# Side-chain swaps in a minibinder against a Coprobacillaceae hydrolase-domain protein

The target is an AB hydrolase-1 domain-containing protein from Coprobacillaceae.

Target sequence: MKIYYEIHGEGFPVFLLHGNQENRKIYDQLIHDLKGYQLIAVDTRYHGKSVKEGELSLHQFALDIKELADELSFDEYDIIGFSDGANIGLTLSLLDQRLKHMVLMSPNSSPKGLKGYIRFMIHLNVLLSIPFTFYNKKAKRIRRLNQFMLKEPHFTQDELEHIMIPVLLLSGERDMIKKEDIDYLSSSLKYCVSKCLNSTHFLLEDAYKEVLKEIRGFLYACHQN

Starting binder: MSPVLFNAILIYLIFRKKGGTYRQAKDRLRRLFGYDSDEDDEDDRQLRQFLQAVKDDAENSNDEDDKEEKEDSKAAKFIRKALS

Nothing here is measured in a laboratory: all structures and effects on binding are a model's predictions.

## Helix 3

What happens with D44→W, which puts a large aromatic ring in the binder's third helix?

Result: The swap is predicted to be tolerated, with no real change. Aspartate forms a salt bridge with the target's K138. Tryptophan gives up the charge but rests against K138 and I142, while the binder's D41 also comes to touch K138. The new packing may offset the lost bridge. The starting sequence remains the working design.

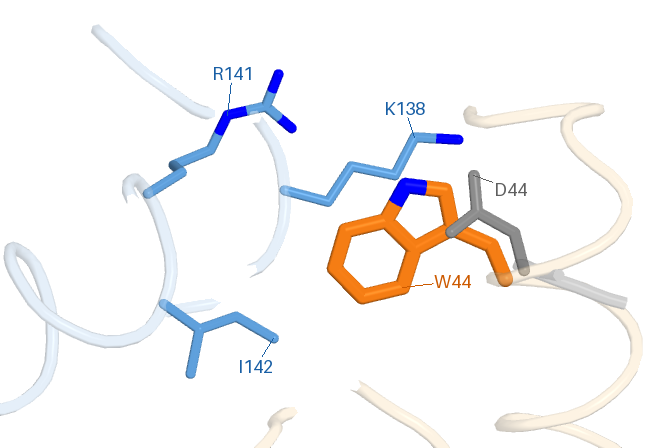
D44→W near target K138, R141 and I142, with the old side chain gray, the new one orange and target residues blue. Each close-up shows one of several predicted models, with close polar atoms joined by dashes; some don't hold up in repeat predictions, and the text doesn't count them.

## Helices 2 and 1

How does the binder respond to L32→N, a polar side chain of similar size in helix 2?

Result: This mutant is far inferior by the score. Leucine nestles against the target's M121, I122 and N125, while its backbone hydrogen-bonds to Q21, N125 and N146. With asparagine, the binder cannot be placed reliably. Its amide is probably a poor partner for methionine and isoleucine.

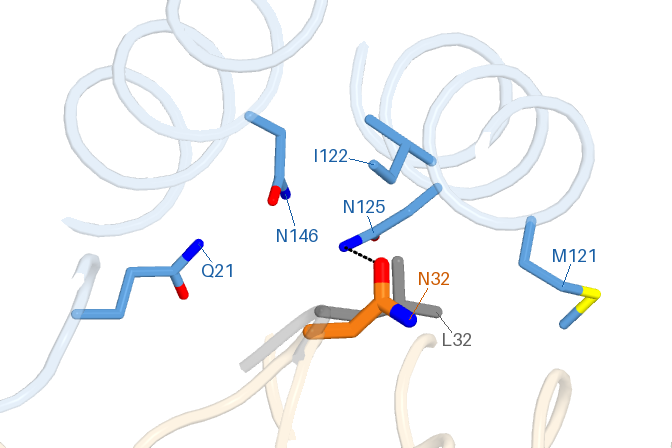
L32→N with target Q21, M121, I122, N125 and N146.

And L32→Q, which carries the amide one carbon farther out?

Result: It is predicted to be severely damaging. No dependable binding arrangement emerges. Extra reach apparently cannot replace leucine's branched hydrocarbon against the target's M121 and I122.

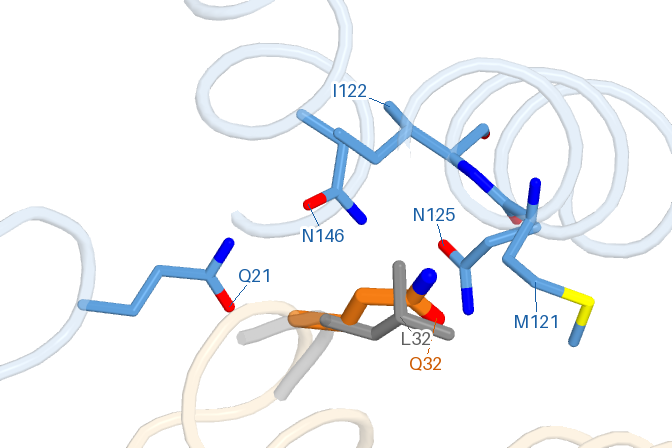
L32→Q among target Q21, M121, I122, N125 and N146.

One position earlier in helix 2, what does R31→N do?

Result: The mutant is inferior by the score. Arginine hydrogen-bonds to the target's S83 and H201 and lies along I118, M149 and M176. Asparagine touches I118, M176 and F202, but loses those bonds and M149. In the binder's loop, D36 gains contact with target Q21 and H47, while D38 loses its salt bridges to target R24 and K25. A short, polar side chain may fill this largely nonpolar site poorly.

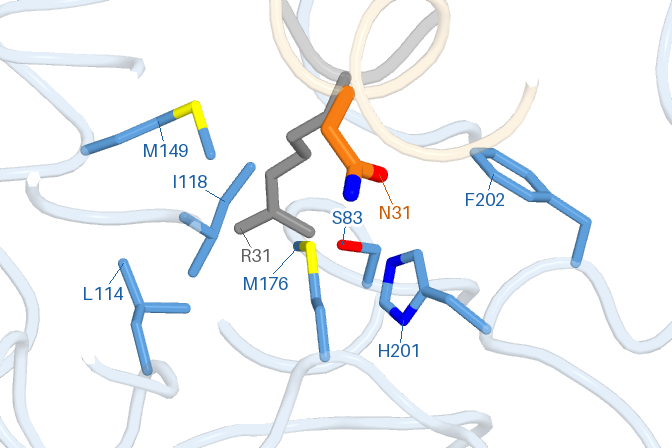
R31→N near target S83, I118, M149, M176, H201 and F202.

What follows from F33→L, which trades a ring in helix 2 for a smaller hydrophobic group?

Result: The prediction is that this is highly damaging. Phenylalanine leans on the target's N125, and the leucine mutant has no trustworthy placement. That contact alone hardly explains so large an effect, though the ring's bulk or flat face may matter.

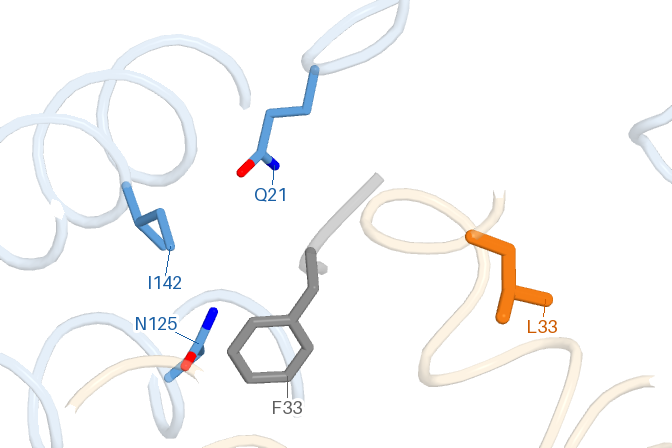
F33→L, laid onto the working design's pose, with target Q21, N125 and I142.

Over on helix 1, how does L10→W fare?

Result: By the score, it is inferior to the working design. Leucine sits against the target's L128, whereas tryptophan only grazes it. The rigid ring probably cannot reproduce the fit between the leucines, so a larger side chain yields less contact.

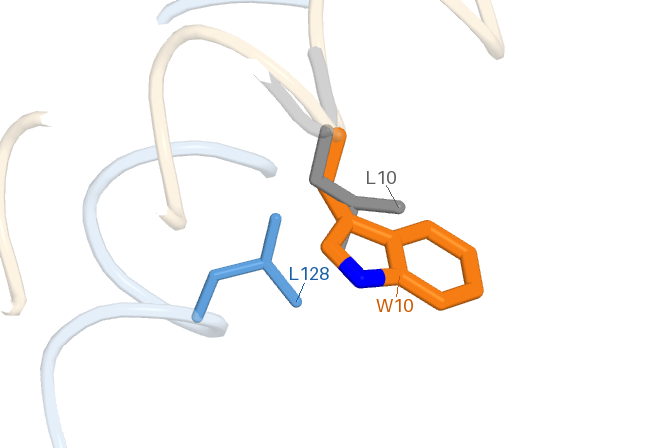
L10→W beside target L128.

Back in helix 2, what about F33→I?

Result: Isoleucine is predicted to be severely damaging. Without the ring against the target's N125, the binder's position is again uncertain. Taken with the leucine mutant, this suggests that hydrophobicity alone is insufficient at position 33.

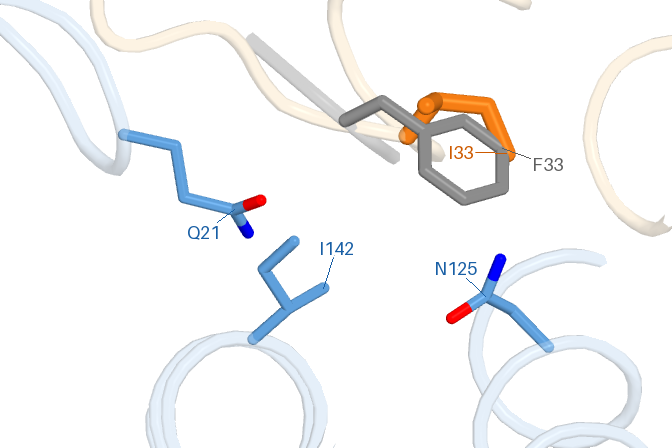
F33→I with target Q21, N125 and I142.

How does L32→H, a small polar ring in the same helix, compare?

Result: It is far inferior by the score. The model finds no convincing complex, so there are no new contacts to interpret. Histidine, asparagine and glutamine differ in shape but share polarity, which points to a need for nonpolar packing against the target's M121 and I122.

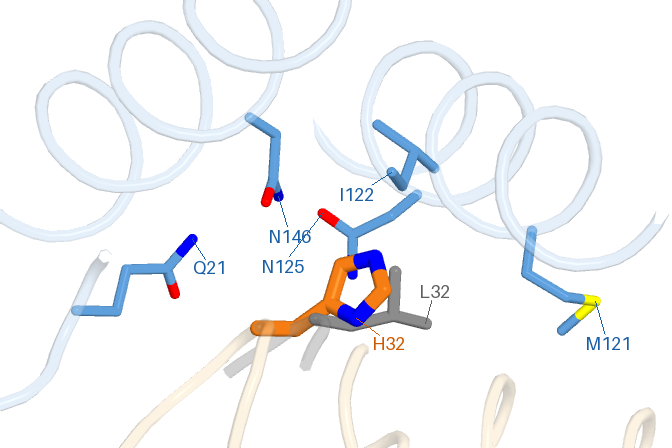
L32→H among target Q21, M121, I122, N125 and N146.

What if D27→Q removes a negative charge earlier in helix 2?

Result: The swap is predicted to be strongly damaging. Aspartate touches the target's T200 and F202, and glutamine leaves the binding mode unresolved. Aspartate makes no salt bridge to the target, so the contacts do not explain the size of the loss.

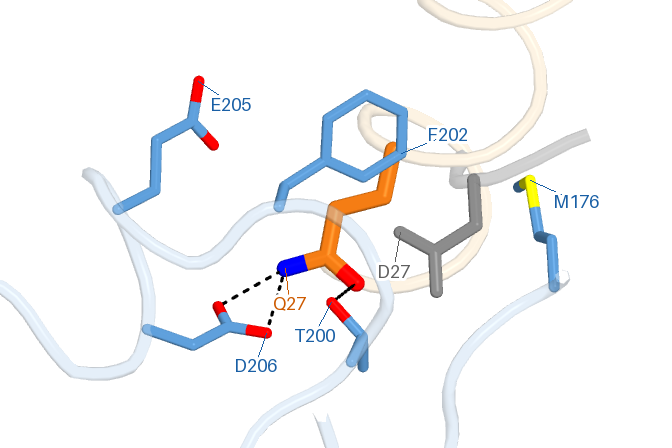
D27→Q near target M176, T200, F202, E205 and D206.

What comes of R31→L, which replaces a charged side chain in helix 2 with a hydrocarbon?

Result: This is predicted to be advantageous, and the mutant becomes the working design. Arginine's hydrogen bonds to the target's S83 and H201 disappear. Leucine keeps M149 and M176, meets I122 instead of I118, and hydrogen-bonds through its backbone to Q21. Elsewhere, binder K26 gains a salt bridge to target E205, and binder R28 gains a hydrogen bond to target Y117 and contact with I118. Since the similarly sized asparagine does worse than arginine, the benefit probably comes from leucine's nonpolar fit rather than from shortening alone.

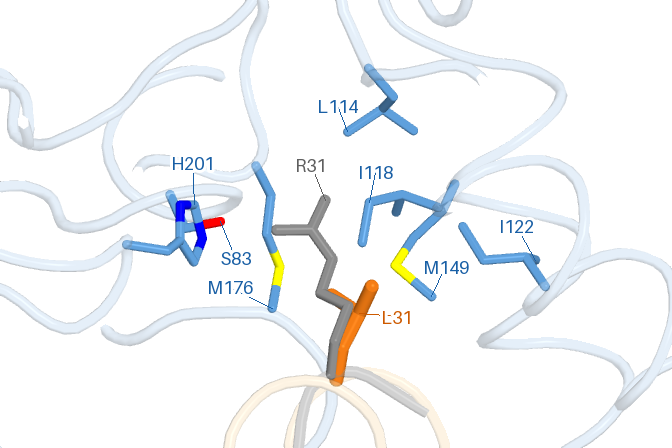
R31→L with target S83, I118, I122, M149, M176 and H201.

## The loop and the helices before it

With L31 in place, what does D36→L do in the loop after helix 2?

Result: The mutant is about level by the score and is not kept. In the working design, aspartate touches the target's E22, hydrogen-bonds to N23 and the backbone of G48, and pairs backbone to backbone with Q21. Leucine merely brushes Q21. Binder D38 gains a hydrogen bond to the backbone of target K49, which may partly compensate.

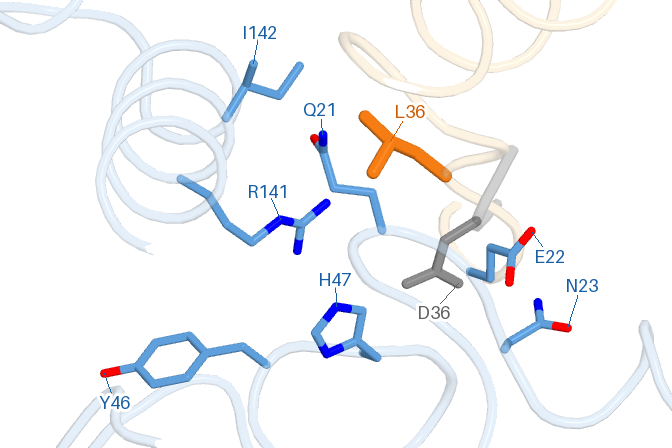
D36→L near target Q21, E22, N23 and H47.

Does the extra carbon of V4→I, near the start of helix 1, make a difference?

Result: It is predicted to be tolerated, without benefit. Either side chain lies against the target's K138, A139 and I142. Isoleucine reaches no new partner, and valine stays.

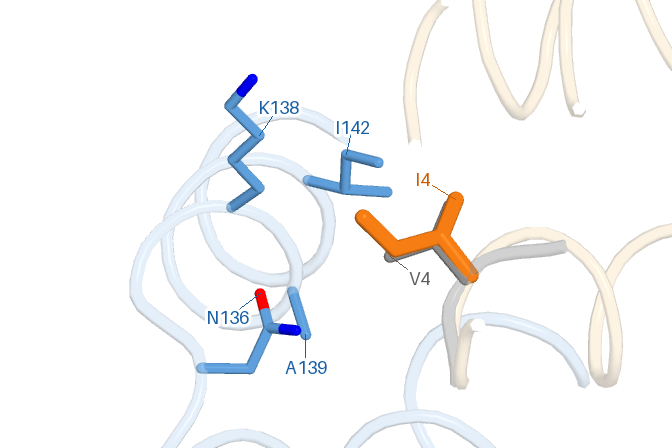
V4→I with target N136, K138, A139 and I142.

A turn along that helix, what is the effect of the longer amide in N7→Q?

Result: The mutant is neither superior nor inferior by the score. Asparagine hydrogen-bonds to the backbone of the target's L128 and contacts L128 and F132. Glutamine bonds to N125 instead and rests on S129 and F132. Binder F6 and I11 also pick up target F132 and L124, respectively. The arrangements seem roughly equivalent, and N7 remains.

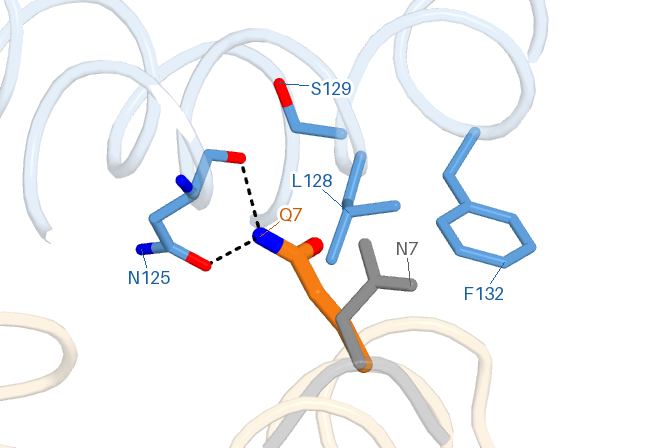
N7→Q beside target N125, L128, S129 and F132.

How does helix 2 respond to R28→L, a shorter and uncharged side chain?

Result: The mutant is superior by the score, so L28 joins L31 in the working design. Arginine hydrogen-bonds to the target's Y117 and spans Y117, I118 and M121, whereas leucine touches only M121. The salt bridge from binder K26 to target E205 goes, as does the bond from binder L32's backbone to target N125. However, binder F6 now meets target F132, and binder I11 reaches target M121 and L124. Closer nonpolar packing along helix 1 may outweigh the polar losses.

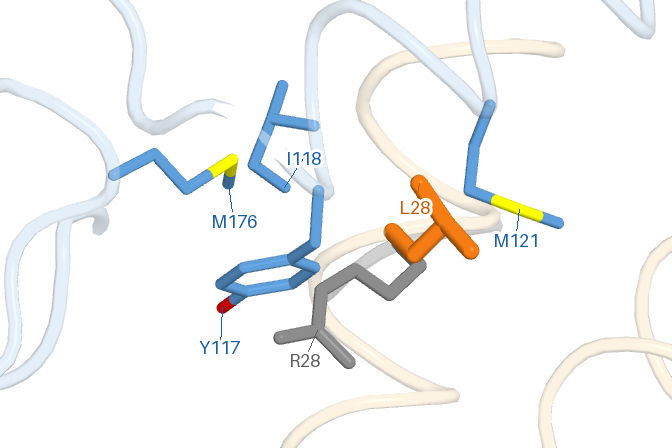
R28→L with target Y117, I118, M121 and M176.

On this background, what happens when N7→M puts a flexible, nonpolar side chain in helix 1?

Result: Methionine is predicted to be tolerated but brings no gain and is not carried forward. It loses the hydrogen bond and packing with the target's L128, keeps F132 and adds S129, while binder P3 gains target Y135. The hydrogen bond at position 7 therefore looks replaceable.

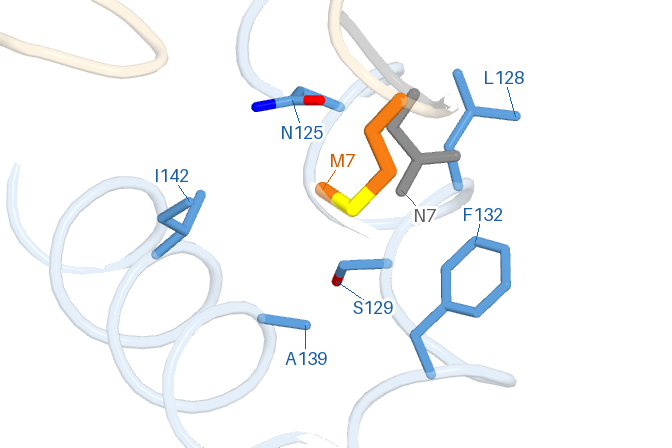
N7→M near target N125, L128, S129 and F132.

What does neutralizing a loop charge with D38→Q do?

Result: By the score, little changes, and D38 stays. Aspartate forms salt bridges with the target's R24 and K25 and touches G48 and K49, but also sits near the target's negative D43. Glutamine only skims N23 and K25, while binder D36 gains contact with target Q21, E22 and H47. Reduced repulsion and the new packing may balance the lost bridges.

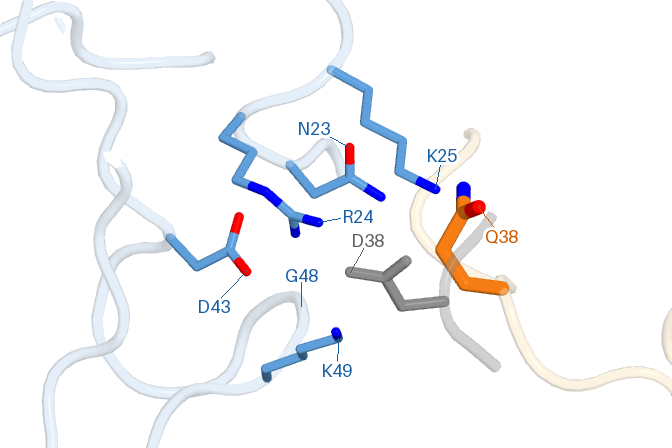
D38→Q with target N23, R24, K25, D43, G48 and K49.

## The whole interface

The best design carries R28→L + R31→L. It is far superior to the start by the score, and its interface is predicted with confidence.

Final binder: MSPVLFNAILIYLIFRKKGGTYRQAKDLLRLLFGYDSDEDDEDDRQLRQFLQAVKDDAENSNDEDDKEEKEDSKAAKFIRKALS

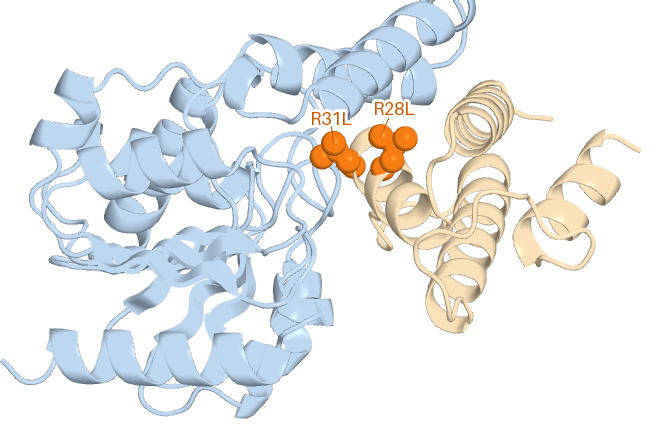
The final complex, with the target pale blue, the binder pale orange and the side chains of R28→L + R31→L as orange spheres.

What does this target want from a binder? The predictions favor a nonpolar face on helix 2, with leucines at 28, 31 and 32 against the target's M121, I122, M149 and M176, and backbone hydrogen bonds to Q21 and N146. They also favor keeping the binder's F33, whose ring meets target N125 and I142 in the final complex, and its D27, whose role is less clear. On helix 1, leucine at 10 suits the target's L128.

The predictions argue against polar side chains at binder position 32, asparagine at 31, leucine or isoleucine at 33, glutamine at 27 and tryptophan at 10. Positions 4, 7, 36, 38 and 44 accept the swaps tried without improving. In these models, well-fitted nonpolar packing tends to matter more than preserving an individual salt bridge or side-chain hydrogen bond.